# Tuning a nanobody against a bacterial nucleotidyltransferase domain

Our target was a bacterial nucleotidyltransferase domain-containing protein: MTREEAIAEAVKLLSQAATPKSIILFGSHARGEAGEESDVDLLVVETSVSDAIAEMVRLRRLLSALRVPVDILVVSEDSFRYWSDTPGNVLYEAAIEGKVLYEAP

Our starting binder was this nanobody: EVQLVESGGGLVQAGGSLGLSCSASGLTSTLIVTGWYRQAPGKQREFVARIRLSGSTNYADTVKGRFTISRDNAKNTVYLQMNSLKPEDTAVYYCSSLDSRQPIYWGQGTLVTVSS

Predicted structure:
């Protein structure tokens, strides 16, 4: 399974297990700078988030079979919209350099 | 009130090393991502490095192999070890963190000057 295939499978699993508004690839893979050992950084934007840590743990467990290290960051749609225009934070990085891999209809 | 405070900035000669710290106080929740950013006069603030709750790290290409980000969970402190410093590394360095309850916090910055 290639990195691209693993990322595509991760997006499929996440879209089925959660109701994301979007899933954004960011970090070194989005910049085309990833090495073989680089983690895949995925931002999962959900309508609302009651417990981000619990949700991140839940989603990461779904991806454990992929054997590619995937890091999941979960934020609410409101938080993403609010912070994605302000330089100097991870949500801004995702908005500027990220690749949208999934977007809900 | 949550505060992030950077420390460790100063004047260093090219080729030298400097360690920065970002300490968080007043936390009632968990910081899930902490990153270092830098801004030279007249330039845009740029990403340097980040570390996630999982321990996963990411670096800007301009600092890979020279800078190391790390975290001491017991102290709520994130470190940036900067080696092989160059004059172009001169900037104000800021830390920024995303909280599990969704707010983002910033520090006031610490100045790093690298002389030739």
């Amino acid at each position: 399974m290639t990195r691209e295939e693993a990322i595509a499978e991760a997006v499929k699993l996440l879209s089925q297990a959660a109701t994301p508004k979007s899933i954004i690839l960011f970090g070194s893979h989005a910049r085309g700078e990833a090495g073989e050992e680089s983690d895949v950084d995925l931002l999962v934007v959900e309508t609302s988030v009651s417990d981000a840590i619990a949700e991140m743990v839940r989603l990461r467990r779904l991806l454990s079979a992929l054997r590619v290290p995937v890091d999941i960051l979960v934020v609410s749609e409101d938080s993403f919209r609010y912070w994605s225009d302000t330089p100097g934070n991870v949500l801004y990085e995702a908005a500027i350099e990220g690749k949208v891999l999934y977007e809900a209809p | 009130e949550v505060q992030l405070v950077e420390s460790g900035g100063g004047l260093v000669q090219a080729g030298g090393s400097l360690g920065l710290s970002c300490s968080a106080s007043g936390l009632t929740s968990t910081l899930i991502v902490t990153g270092w950013y830098r801004q030279a006069p007249g330039k845009q603030r740029e990403f340097v490095a980040r570390i996630r709750l999982s321990g996963s790290t990411n670096y800007a290409d301009t600092v890979k192999g020279r800078f190391t980000i790390s975290r001491d969970n017991a102290k709520n402190t994130v470190y940036l070890q900067m080696n092989s410093l160059k004059p172009e590394d001169t900037a104000v360095y800021y830390c920024s963190s995303l909280d599990s309850r969704q707010p983002i916090y910033w520090g006031q910055g610490t100045l790093v000057t690298v002389s030739s």

Let's begin with the site, numbering each chain sequentially and not by an antibody scheme. The target offered a hydrophobic stretch around Ile53, Met56, Leu73 and Val90, met by the binder's CDR1 and CDR3. Its acidic Asp39, Asp41 and Asp71 faced CDR2, while its segment from Trp83 to Glu93 lay against CDR3 and the framework.

Each candidate was compared with its parent, the best design up to that point. All structures and outcomes here were computed, and none was confirmed by experiment.

## 1. Ser100Tyr

The predicted effect of Ser100Tyr on binding was strongly negative. This CDR3 serine had rested against the target's Ile53, and with tyrosine the binder could not be placed reliably. The ring may have been too large for the space.

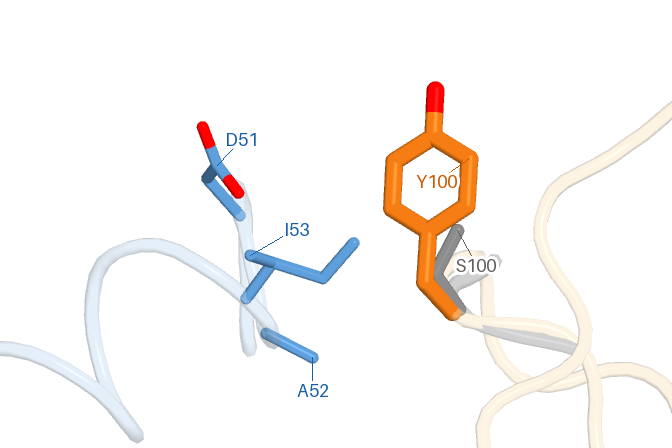
Ser100Tyr near target Asp51, Ala52 and Ile53, with the old side chain gray, the new one orange and target residues blue. Here and below, any dashes link polar atoms that lie close in one sampled model; the text goes by what most predictions agree on, which may be fewer bonds.

## 2. Ile104Phe

What Ile104Phe did to predicted binding was reduce it sharply. Like isoleucine, the new CDR3 ring touched target Trp83, Asn89 and Leu91, but the target's Val90 now met binder Arg50 in place of Leu98. Perhaps the flat ring fitted less well than a branched chain.

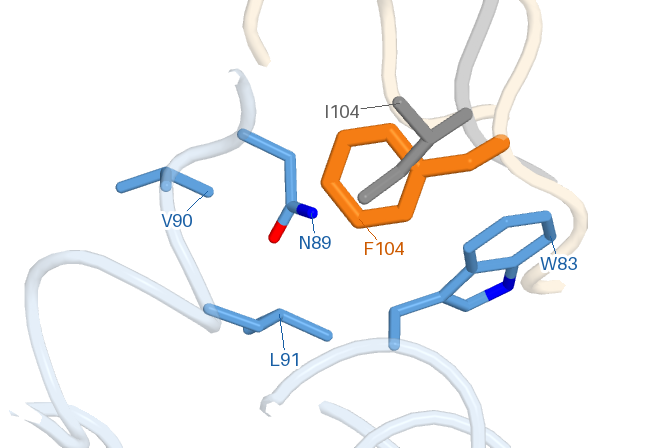
Ile104Phe among target Trp83, Asn89, Val90 and Leu91.

## 3. Val33Ala

For Val33Ala, in CDR1, the predicted outcome was a loss of affinity. Valine had spanned target Leu73 and Val90, whereas alanine reached only Leu73, probably leaving the hydrophobic patch underfilled. Binder Arg50 picked up Val90 but lost its salt bridge to target Asp41.

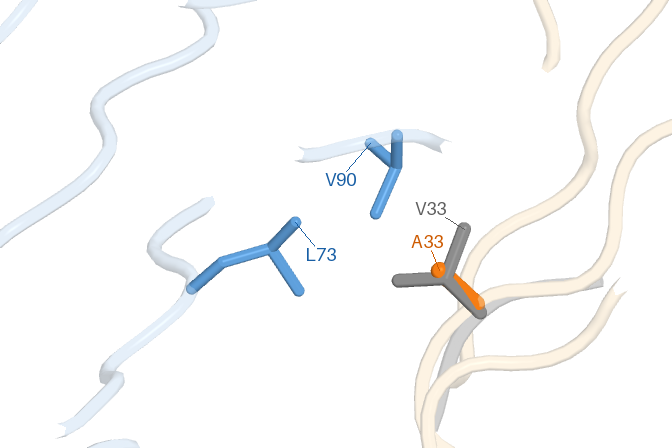
Val33Ala beside target Leu73 and Val90.

## 4. Val33Leu

With Val33Leu, binding was expected to be poorer. Leucine kept target Val90 but lost Leu73. Binder Arg50 also parted from target Phe26 and Asp41, and binder Ser54 from target Asp71, suggesting that the longer chain disturbed the neighboring CDR2.

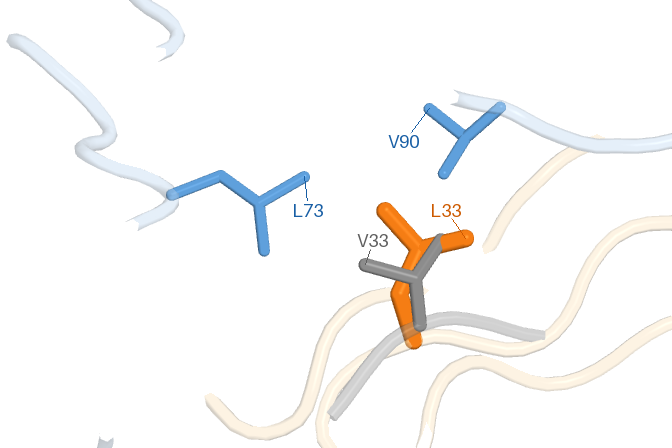
Val33Leu beside target Leu73 and Val90.

## 5. Gln102His

The Gln102His candidate underperformed its parent in predicted binding. This CDR3 glutamine had touched target Val75 and Ser79 and hydrogen-bonded to the Ser76 backbone, while its own backbone bonded to target Ser79 and Trp83. Histidine lay against the same area and reached target Val49, but made none of those bonds, a plausible source of the loss.

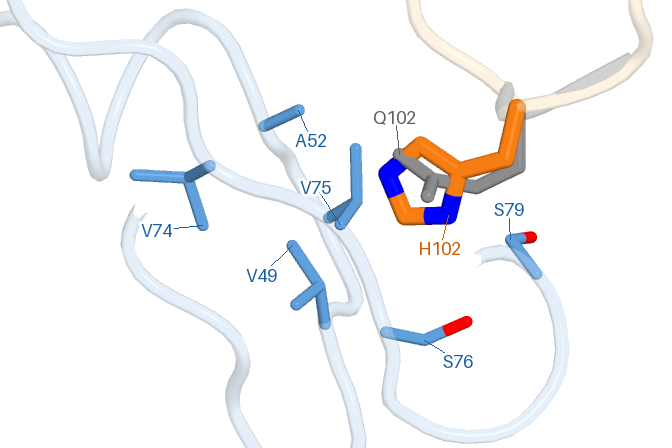
Gln102His with target Val49, Val75, Ser76 and Ser79.

## 6. Gln102Lys

Gln102Lys had a strongly negative effect on modelled binding. Glutamine's interactions around target Ser76 and Ser79 gave way to a complex too uncertain to interpret. A positive charge may have been hard to accommodate there.

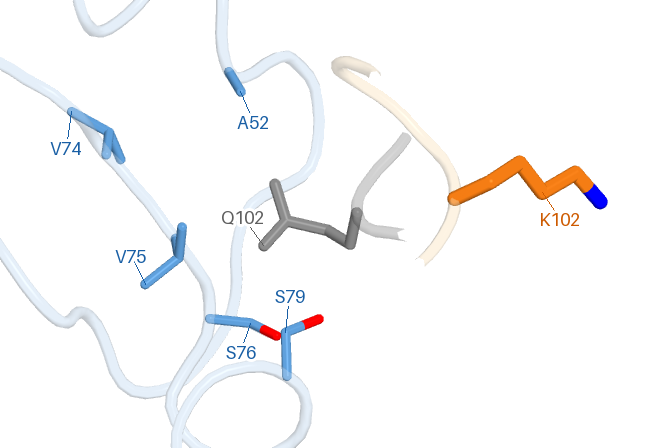
Gln102Lys with target Val75, Ser76 and Ser79.

## 7. Ile104Asp

What Ile104Asp did was greatly weaken predicted binding, and no dependable binding arrangement emerged. Isoleucine had nestled against target Trp83 and Leu91, where burying a carboxylate would presumably mean stripping away its water for little return.

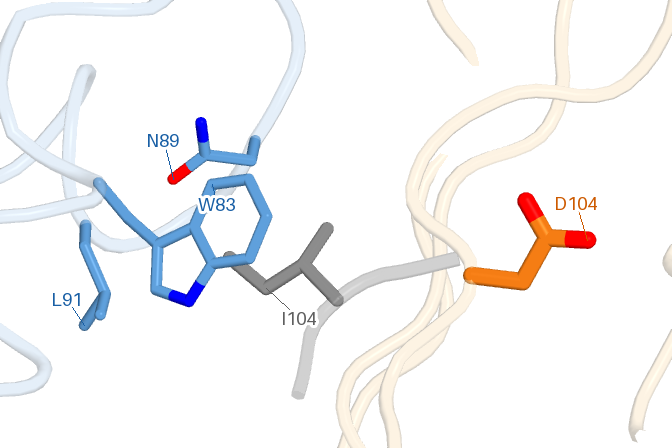
Ile104Asp laid onto the parent's pose, near target Trp83, Asn89 and Leu91.

## 8. Ser96Gly

For Ser96Gly, the prediction was a large loss of affinity. This CDR3 serine had hydrogen-bonded to the backbone of target Gly88, and with glycine the binder's placement became uncertain. Losing the hydroxyl, loosening the backbone, or both could have been responsible.

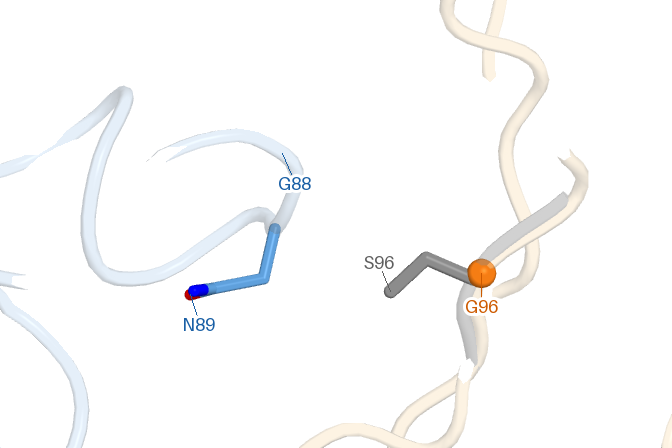
Ser96Gly laid onto the parent's pose, near target Gly88 and Asn89.

## 9. Val33Glu

Once Val33Glu was made, binding was expected to be much poorer. Glutamate left target Leu73, lay against Asn89 and Val90, and hydrogen-bonded to the Val90 backbone. The binder shifted, and its Thr30 and Ile32 came away from target Ile53. The hydrophobic patch apparently could not house the charge.

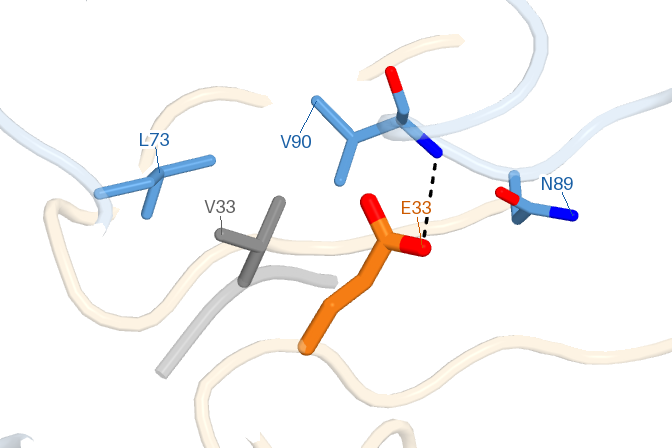
Val33Glu with target Leu73, Asn89 and Val90.

## 10. Gln102Thr

The Gln102Thr candidate fell short of its parent in computed affinity. Threonine retained the contact with target Val75 and the backbone bond to Ser79, but lost the bonds to Ser76 and Trp83. Binder Ser54 and Asn58 also lost bonds to target Asp71 and Asp41, so the cost may have extended into CDR2.

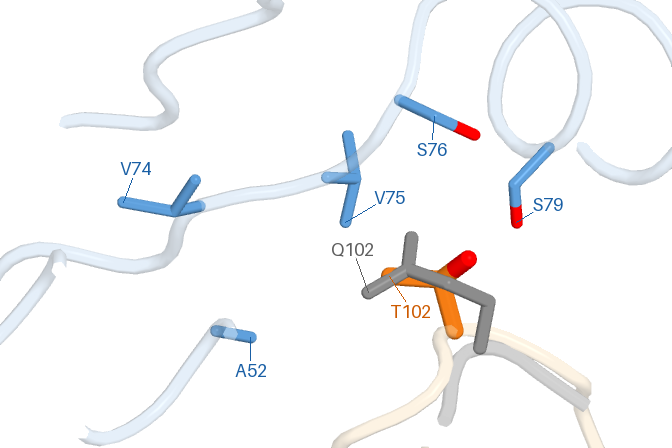
Gln102Thr with target Val75, Ser76 and Ser79.

## 11. Arg52Met

The predicted effect of Arg52Met on binding was positive, and this candidate became the parent. In CDR2, methionine kept arginine's contact with target Asp71 while giving up its salt bridge to Asp41. The contacts alone did not explain the gain. Possibly the charge was dispensable, since binder Arg50 already paired with that aspartate.

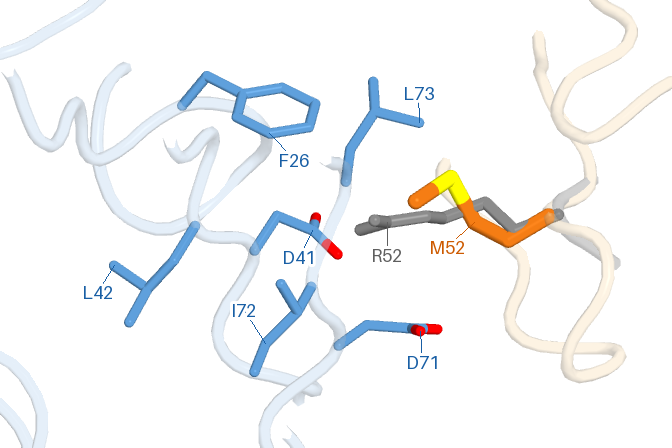
Arg52Met with target Phe26, Asp41, Asp71 and Leu73.

## 12. Leu53Tyr

What Leu53Tyr did to predicted binding was essentially nothing, so leucine stayed. The new CDR2 tyrosine still touched target Ile53 and extended to Met56, a reminder that more contact need not make a better design.

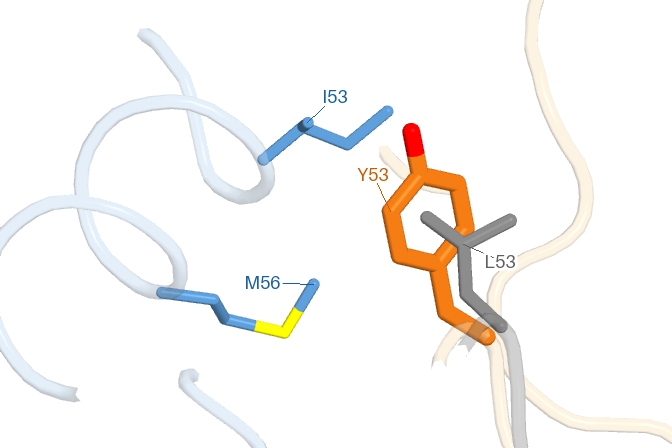
Leu53Tyr beside target Ile53 and Met56.

## 13. Gln102Gly

For Gln102Gly, the predicted outcome was little change in affinity, and glutamine was retained. The side-chain contacts vanished, yet glycine's backbone bonded to target Ser79 and Trp83, and binder Leu98 reached target Leu91. Histidine and threonine, tried on the earlier parent, had each lost backbone bonding, so backbone placement may have mattered more than the side chain.

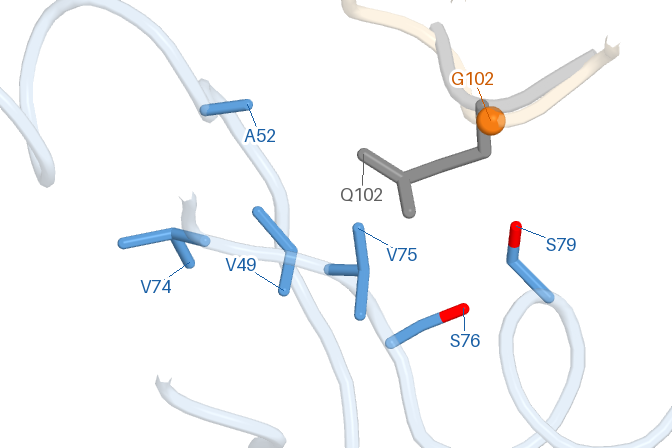
Gln102Gly with target Val75, Ser76 and Ser79.

## 14. Ser96His

With Ser96His in place, binding was expected to be far poorer. Histidine touched target Asn89 and Val90 and bonded to the Val90 backbone, but serine's bond to target Gly88 was gone. The new interactions seemed a poor substitute for a small hydroxyl tucked against that loop.

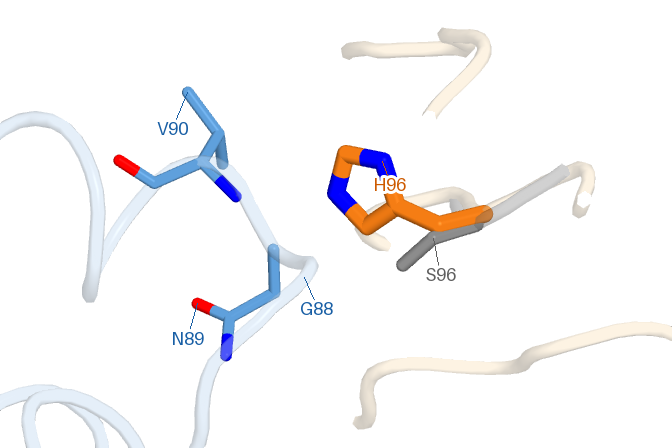
Ser96His beside target Gly88, Asn89 and Val90.

## 15. Ser96Tyr

The Ser96Tyr candidate trailed its parent by a wide margin in predicted binding. Tyrosine lay along target Gly88 to Val90 and traded the Gly88 bond for one to the Val90 backbone, which binder Tyr37 no longer bonded. Crowding may have contributed, but the missing Gly88 bond would also account for the glycine and histidine results.

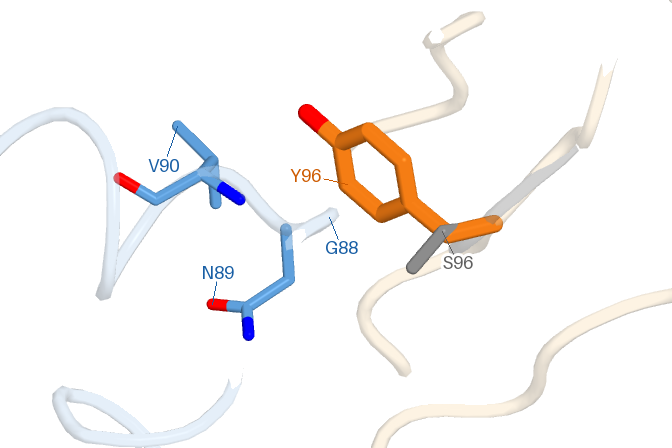
Ser96Tyr beside target Gly88, Asn89 and Val90.

## 16. Pro103Glu

Pro103Glu had a positive effect on modelled binding and joined Arg52Met in the new parent. Both proline and glutamate only grazed target Trp83. Next door in CDR3, Gln102 gained hydrogen bonds to target Ser76 and Ser79, and its backbone bond moved from Ser79 to Trp83, while binder Ile32 lost target Leu73. The benefit was probably indirect, with the loop settling differently once free of proline's ring.

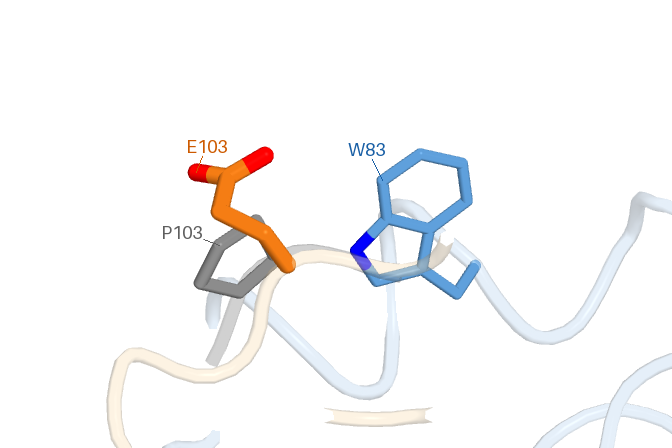
Pro103Glu near target Trp83.

## 17. Ile32Leu

Ile32Leu did next to nothing to predicted binding and was not carried forward. In CDR1, leucine kept isoleucine's contacts with target Ile53 and Met56 and recovered Leu73. Either aliphatic side chain seemed adequate on this surface.

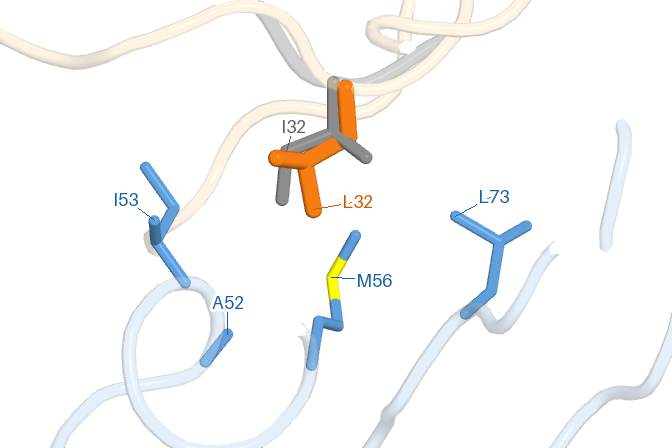
Ile32Leu with target Ile53, Met56 and Leu73.

## The resulting design and its lessons

The best design overall carried Arg52Met and Pro103Glu, and was predicted to bind far better than the starting nanobody: EVQLVESGGGLVQAGGSLGLSCSASGLTSTLIVTGWYRQAPGKQREFVARIMLSGSTNYADTVKGRFTISRDNAKNTVYLQMNSLKPEDTAVYYCSSLDSRQEIYWGQGTLVTVSS

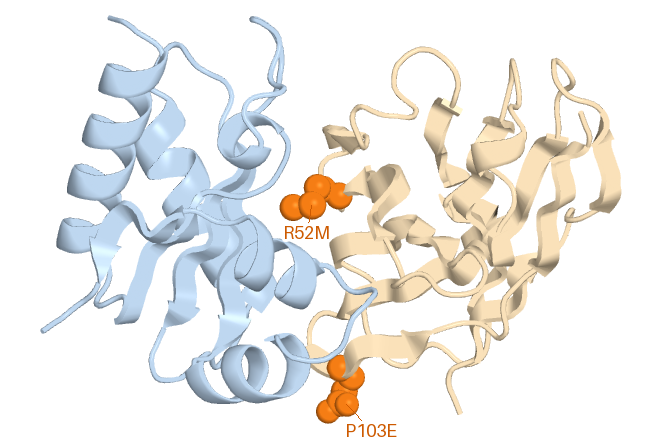
The whole final complex, with the target pale blue, the binder pale orange, and the side chains from Arg52Met and Pro103Glu as orange spheres.

So what did this target want? The predictions favored closely fitted aliphatic side chains: binder Val33 against target Leu73 and Val90, and binder Ile104 against target Trp83 and Leu91. They also favored a small hydroxyl at binder position 96, bonded to target Gly88, and a backbone at binder position 102 able to bond with target Ser79 or Trp83, with glutamine or glycine serving comparably.

Methionine was preferred to arginine at binder position 52, even beside an acidic patch, and glutamate to proline at 103, while positions 32 and 53 each tolerated another sizable, largely hydrophobic residue. The binder's framework aromatics Tyr37, Phe47 and Trp106 and its polar Arg50, Ser54, Ser56 and Asn58 also lined the interface, though none was mutated.

What the predictions discouraged on the binder was a negative charge at 33 or 104, a ring at 96, 100 or 104, a smaller or larger side chain at 33, glycine at 96, and histidine, lysine or threonine at 102.